Designing a nanobody against UPF0125 protein SBBP1_490005

The target, from unclassified Burkholderiales: MSAIDRIRVTVVYALAQHQWEVPVAVEAGASVQAAIDRSGLLEALPELRSRVLEVGIFHRRCSLDAQVRDGDLIEIYRPLQIDPKQARRLRAAAKDVRRRTPAGRP

The starting nanobody, numbered sequentially along the chain: QVQLVESGGGLVQPGGSLRLSCAASGFTLSSYNMGWFRQDPGKEREFVAALNYKGNIRAYADSVKGRFTISRDNAKNTLYLQMNNPKPEDTAVYYCARSDSEDFRLEEEDWDYWGQGTQVTVSS

Computed backbone of the complex, before any changes:
């Protein structure tokens, strides 16, 4: 390995009809989590910050702690299918939940 | 006074190439998310490609991935769409668009300024 152990990976988040992709340079030995953090996708796509990410490398599921290798394609999987109408309904309901909850709840 | 002017459209043969340009004025292009959309007559405008304001995240519709490339030249304040291996289904009016959002959503309603469009026709 070179004295400067930078490797290049690509982070992808794909939906049904389009995808975001980010080439990322990371240190050798970096984790999937580190590559995703360096990509800036969590800042650009707030929906990713609000859930537990399911990820993989070259279509094979893995842990966020998995190490990446030069040339890896790191995938953030979309969430389980929820039709668009139901997704809007759930977001509207989440807004309503921010109303104050009765006293006595933990 | 914000203005987006597309150019470079025209007739292209399948398998050829064409580069669209979008000259921006009235704002600094690299401060905004920039994108390309397209529309067939009688259909909804559809997303093609986008580049976030930092320039590090690119997004593509699945129908164009691997064939089209978005880029920009900050010195010329100009956005580009390189169209390689165009297909007849790529025939459309292509629009340049701007978004002032810090997030990078690709829905048509998230884009606040649009050019007048340039026609691309891919011969059948």
């Amino acid at each position: 390995m070179s004295a400067i152990d930078r490797i290049r990976v690509t982070v992808v988040y794909a939906l049904a009809q389009h995808q975001w992709e980010v080439p990322v340079a990371v240190e050798a030995g970096a984790s999937v989590q580190a590559a995703i953090d360096r990509s800036g996708l969590l800042e650009a796509l707030p929906e990713l910050r609000s859930r537990v990410l399911e990820v993989g490398i070259f279509h094979r599921r893995c842990s966020l702690d998995a190490q990446v290798r030069d040339g890896d394609l790191i995938e953030i999987y979309r969430p389980l299918q929820i039709d668009p109408k139901q997704a809007r309904r759930l977001r509207a309901a989440a807004k309503d939940v921010r109303r104050r909850t009765p006293a006595g709840r933990p | 006074q914000v203005q987006l002017v597309e150019s470079g459209g025209g007739l292209v043969q399948p398998g050829g190439s064409l580069r669209l340009s979008c000259a921006a004025s009235g704002f600094t292009l690299s401060s905004y998310n920039m994108g390309w959309f397209r529309q067939d007559p009688g259909k909804e405008r559809e997303f093609v490609a986008a580049l976030n304001y930092k320039g590090n995240i690119r997004a593509y519709a699945d129908s164009v991935k691997g064939r089209f490339t978005i880029s920009r030249d900050n010195a010329k304040n100009t956005l580009y769409l390189q169209m390689n291996n165009p297909k007849p289904e790529d025939t459309a009016v292509y629009y340049c668009a701007r978004s002032d959002s810090e997030d990078f959503r690709l829905e048509e309603e998230d884009w606040d300024y649009w050019g007048q469009g340039t026609q691309v026709t891919v011969s059948s």

Nothing here was measured in a lab: every structure and outcome is a computer prediction.

How would predicted binding shift if the nanobody took on N to Q at position 56, R to H at 58 and A to H at 59? In the starting design, our first template, these CDR2 residues hydrogen-bond to the backbones of target S39 and E21 and pack against target W20, respectively. Predicted binding weakens greatly, and no reliable pose emerges. Histidine may crowd W20, though no edit can be singled out.

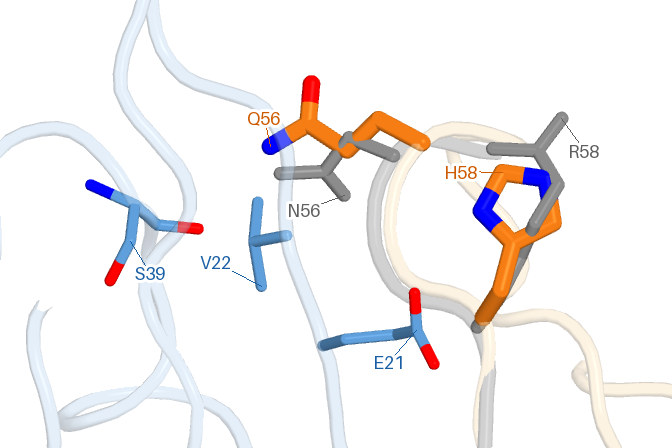
N to Q at 56 and R to H at 58, overlaid on the template's pose near target E21, V22 and S39, with old side chains gray, new ones orange and target residues blue. These views use one predicted model apiece and draw its polar contacts as dashes; the description keeps to bonds found in a majority of the models.

Do N to T at position 56, I to T at 57 and R to K at 58 do anything to modelled binding? Between the two hydrogen-bonding residues, I57 rests on target W20, V22 and L41. Yes, they are predicted to weaken it sharply. The pose is again uncertain. A small, polar threonine plausibly covers this hydrophobic patch poorly, but the other edits could also be responsible.

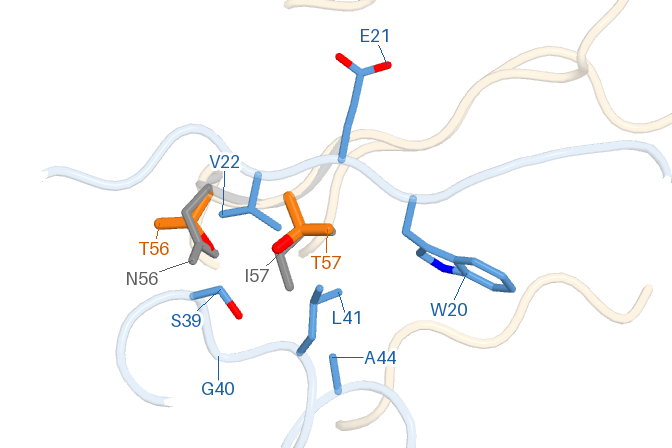
I to T at 57 and N to T at 56, overlaid on the template's pose near target W20, V22, S39 and L41.

How does D to L at position 103 change predicted affinity? This CDR3 aspartate lies against target P46. The edit probably raises it, and this mutant becomes the template. The pose shifts, leucine touches target A44 as well as P46, and binder R105 gains a salt bridge to target E47. A hydrocarbon side chain likely suits alanine and proline better than a charge does.

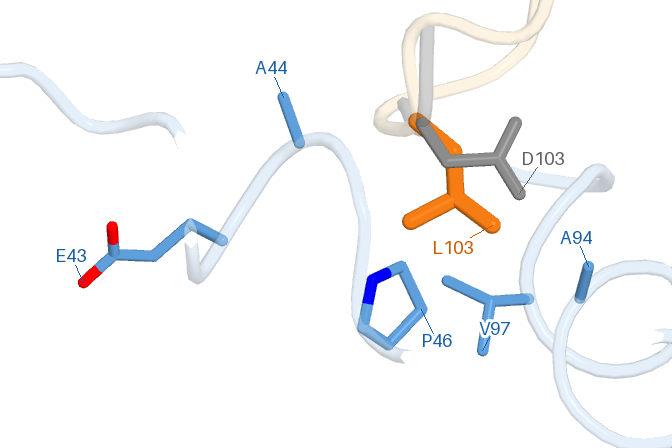
D to L at 103 near target A44 and P46, with the old binder overlaid on the new pose.

Which way do E to P at position 102, R to K at 105 and W to Y at 111 move computed affinity? In CDR3, E102 touches target R100, R105 pairs with target E47, and W111 has no stable contact. Steeply downward, by prediction. None of the new residues holds the target, and the pose moves. Binder L103 leaves target A44, while binder F104 loses its backbone hydrogen bonds to target W20 and A44. Proline may distort the loop, although it is not tested alone.

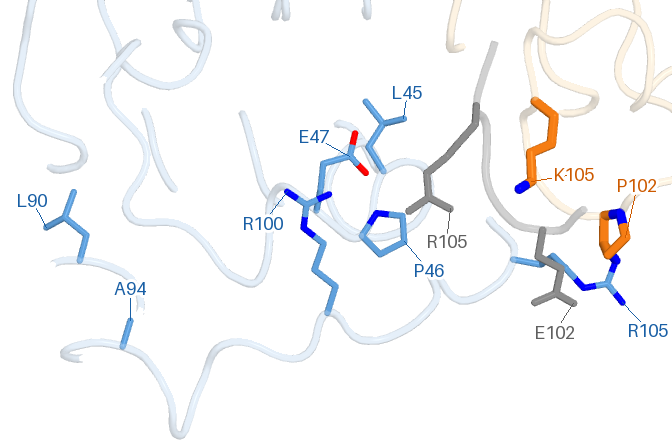
R to K at 105 and E to P at 102, with target P46, E47 and R100.

Is the nanobody predicted to bind better with L to Y at position 103, R to T at 105 and D to S at 110? L103 covers target A44 and P46, R105 makes its salt bridge, and D110 has no lasting contact. Yes, predicted binding improves, and all three edits enter the template. Tyrosine keeps both contacts, T105 only grazes the target, and S110 stays clear. The ring may cover the patch more fully, but the credit cannot be divided. The E47 salt bridge appears dispensable.

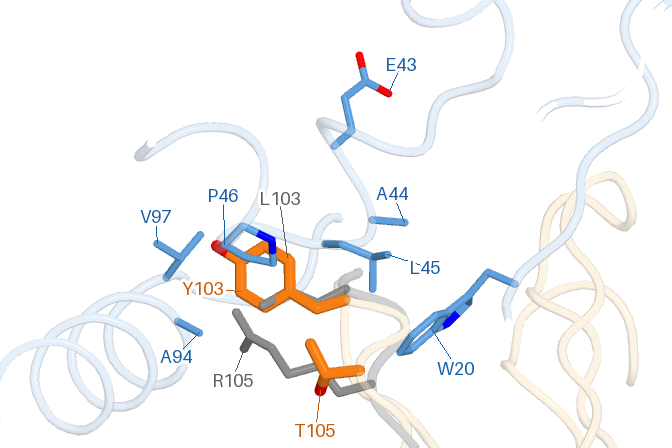
L to Y at 103 and R to T at 105, with target W20, A44, L45 and P46.

How would modelled binding shift with N to Y at position 56? The asparagine hydrogen-bonds to the backbone of target S39. Binding is expected to weaken greatly. Tyrosine merely brushes target S39 and nearby residues, and the template's salt bridge from binder K54 to target E43 disappears. This lone edit suggests that the site needs a compact amide able to meet the backbone.

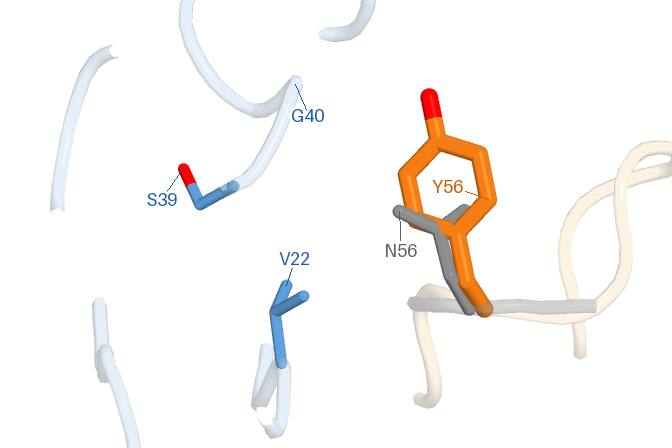
N to Y at 56, with target V22, S39 and G40.

Does Y to W at position 103 do anything to computed binding? The tyrosine sits on target A44 and P46. Yes, predicted binding falls a long way. Tryptophan keeps P46 and reaches target R49 and R98, but gives up A44. The double ring may be too large to settle in the same place.

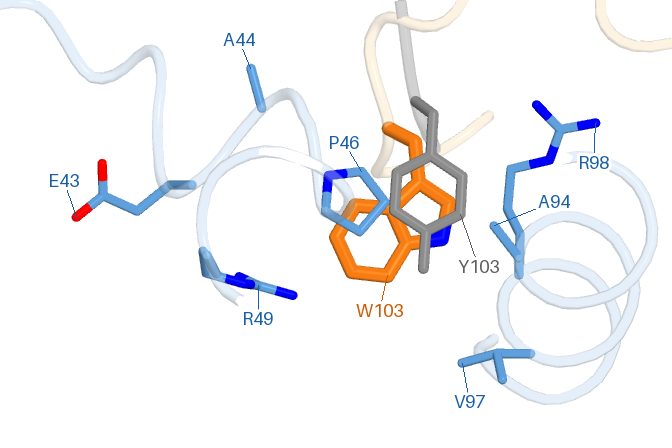
Y to W at 103, with target A44, P46, R49 and R98.

How do S to G at position 31, Y to F at 103 and F to M at 104 change predicted affinity? S31, in CDR1, has no stable contact, and Y103 covers target A44 and P46. F104 packs on target W20 and makes backbone hydrogen bonds to W20 and A44. The edits probably lower it. F103 keeps its partners and adds target A94 and V97, while the G31 backbone bonds to target R100. However, M104 loses the hydrogen bond to W20, and binder R98 approaches the like-charged target R105. Either change might outweigh the added contacts.

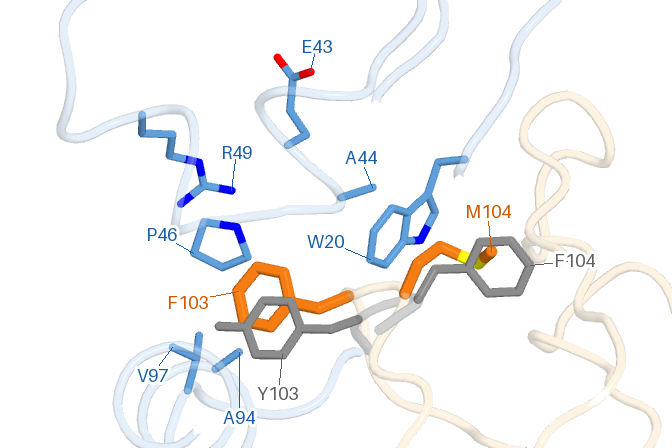
Y to F at 103 and F to M at 104, with target W20, A44, P46, A94 and V97.

In which direction do Y to L at position 32, Y to F at 53 and S to R at 101 shift modelled affinity? These positions, one in each CDR, make no consistent target contact. Predicted affinity drops sharply. L32 and F53 remain out of contact, and R101 skims target R98 and R99. Charge repulsion or altered loop shape could contribute, but the contacts do not explain so large a loss.

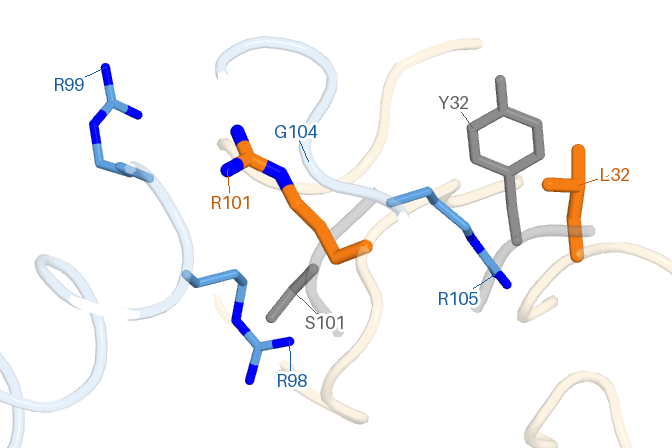
S to R at 101 and Y to L at 32, with target R98 and R99.

Is the nanobody predicted to bind better with Y to H at position 103, the residue covering target A44 and P46? No, it is expected to bind worse. Histidine touches only P46, and binder K54 loses its salt bridge. Like aspartate and tryptophan, this smaller, polar ring misses A44, which suggests that covering both target residues matters.

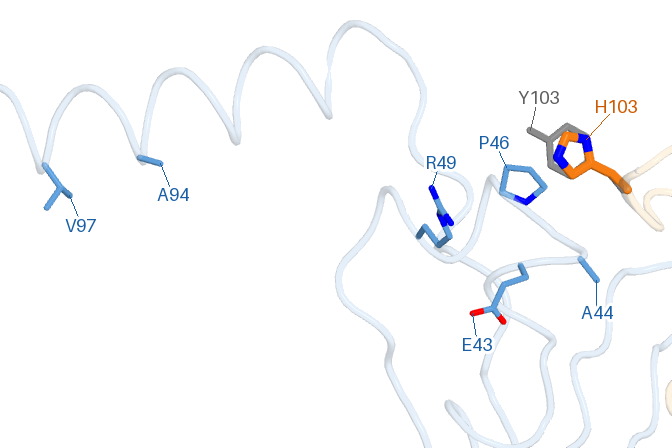
Y to H at 103, with target E43, A44 and P46.

How would computed binding shift with N to L at position 56, S to Y at 99 and Y to F at 103? N56 bonds to target S39, S99 in CDR3 has no stable contact, and Y103 lies on target A44 and P46. Binding is predicted to become far weaker. The nanobody docks differently, with L56 on target H59 and Y77, Y99 on target Q81, and F103 just reaching target L15. Leucine cannot make asparagine's side-chain hydrogen bond, one possible cause among the three edits.

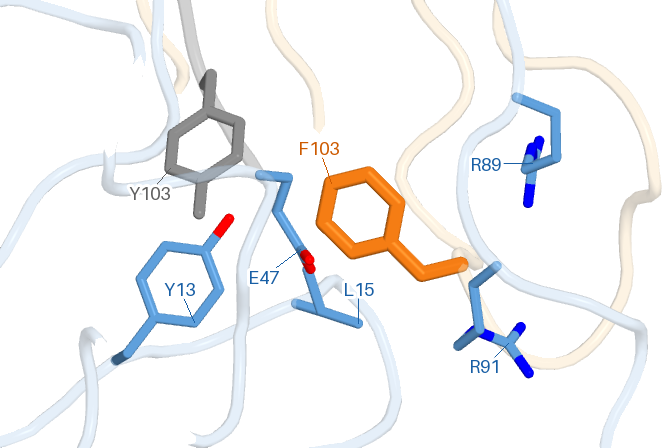
Y to F at 103 near target Y13 and L15, with the old binder overlaid on the new pose.

Does F to R at position 104 do anything to modelled binding? The phenylalanine rests on target W20, and its backbone bonds to target W20 and A44. Yes, the edit weakens predicted binding severely, leaving no dependable pose. A flexible, charged side chain is probably a poor substitute for a ring against tryptophan, and that packing may also position the backbone.

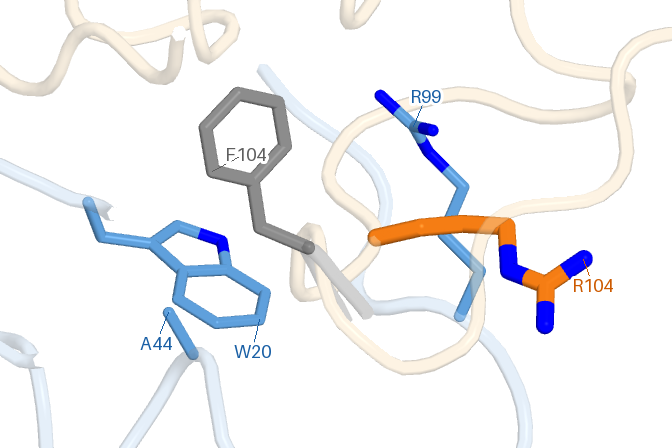
F to R at 104, overlaid on the template's pose near target W20, A44 and R99.

How does T to N at position 105 change predicted affinity? The threonine lightly brushes target W20, A44, L45 and P46. The edit probably leaves it about the same, so the template stays. Asparagine hydrogen-bonds to the backbones of target A94 and D96, while binder K54 loses its salt bridge. These changes may cancel, or neither may matter much.

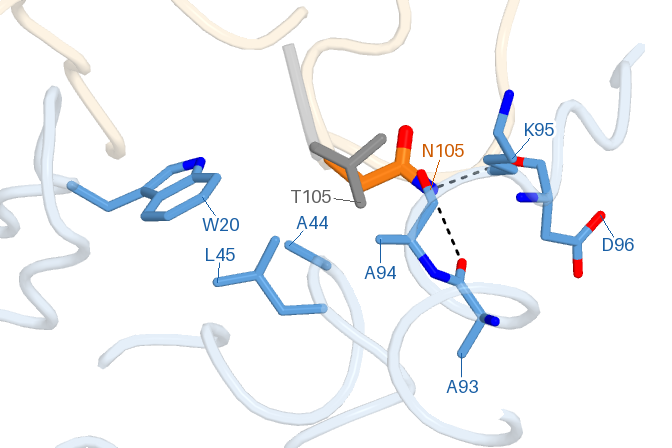
T to N at 105, with target W20, A44, A94 and D96.

Which way does S to H at position 31 move computed affinity? This CDR1 serine has no regular partner on the target. Neither way, by prediction. Histidine finds no partner either, so the position likely lies outside the core interface.

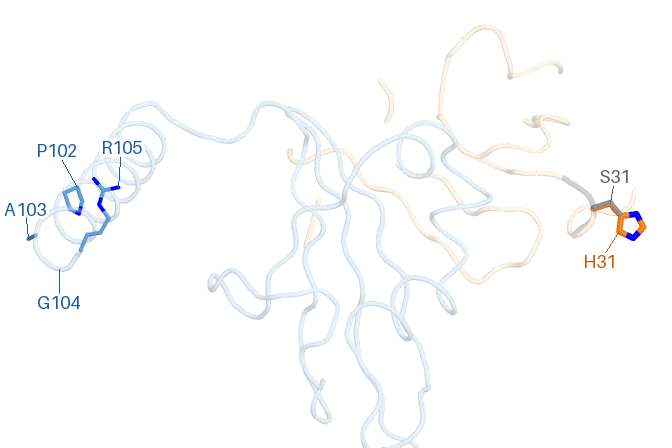
S to H at 31, with target P102, A103, G104 and R105.

Is the nanobody expected to bind better with S to T at position 31, replacing that same uninvolved serine? No, predicted binding is about the same, and the template is kept. T31 makes a backbone hydrogen bond to target R100 and touches target G104. Contacts with this possibly flexible end of the target seem to add little.

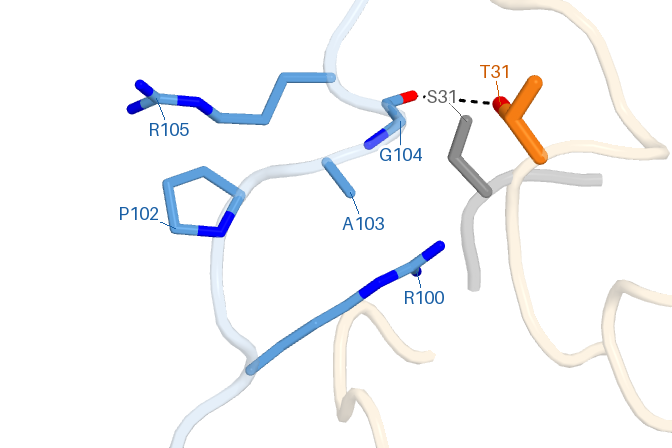
S to T at 31, with target R100 and G104.

How would predicted binding shift with S to Q at position 31, D to Q at 100 and L to F at 106? S31 and D100 lack stable contacts, while L106 in CDR3 packs against target H18 and W20. Binding is expected to weaken greatly. Neither glutamine engages the target. F106 keeps both partners, but binder Y60 stops packing on target E21 and binder F104 loses its hydrogen bond to W20. The larger ring may displace its neighbors, though the edit at 100 could also disturb the loop.

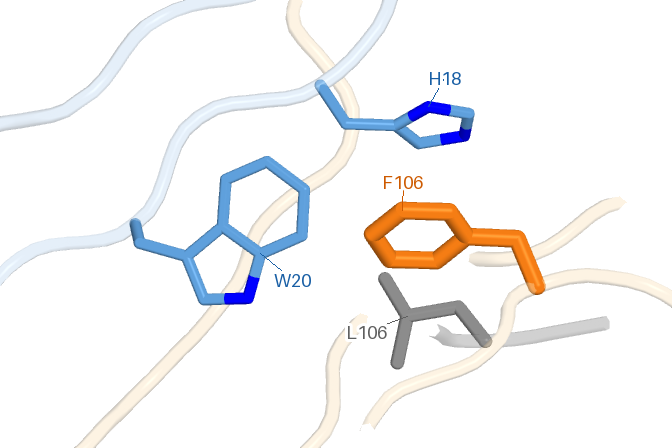
L to F at 106 near target H18 and W20, with the old binder overlaid on the new pose.

The best design carries D to Y at position 103, R to T at 105 and D to S at 110, and is predicted to bind far better than the start: QVQLVESGGGLVQPGGSLRLSCAASGFTLSSYNMGWFRQDPGKEREFVAALNYKGNIRAYADSVKGRFTISRDNAKNTLYLQMNNPKPEDTAVYYCARSDSEYFTLEEESWDYWGQGTQVTVSS

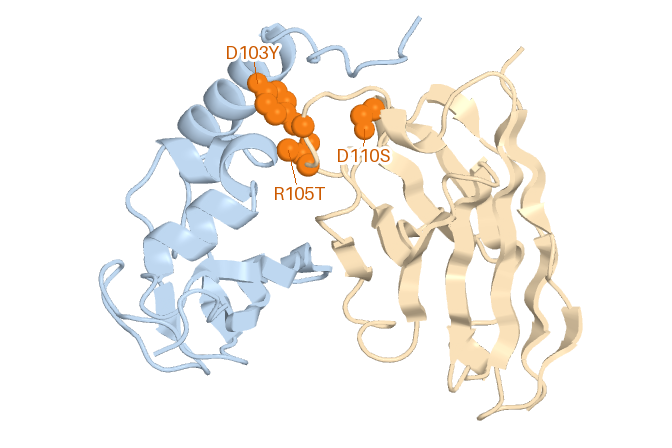
The final complex, with the target pale blue, the binder pale orange and side chains that differ from the start as orange spheres.

The predictions favor a binder that pairs backbone to backbone with target Q17, Q19 and E21, here through D62, Y60 and R58, and surrounds target W20 with nonpolar side chains. Binder I57, A59, F104 and L106 provide that cover, while framework F47 and K65 contact target H18 and Q19. Single edits support keeping phenylalanine at 104 and asparagine at 56, where it meets the backbone of target S39. The evidence for 57, 58, 59 and 106 comes only from combined edits.

At binder position 103, the predictions favor a largely nonpolar side chain that spans target A44 and P46, such as tyrosine or leucine, over aspartate, histidine or tryptophan. Positions 31 and 105 accept some small polar substitutions. The predictions argue against a bulky ring at 56, a positive charge at 104, and extra peripheral contacts gained at the expense of the hydrogen bonds made by binder F104.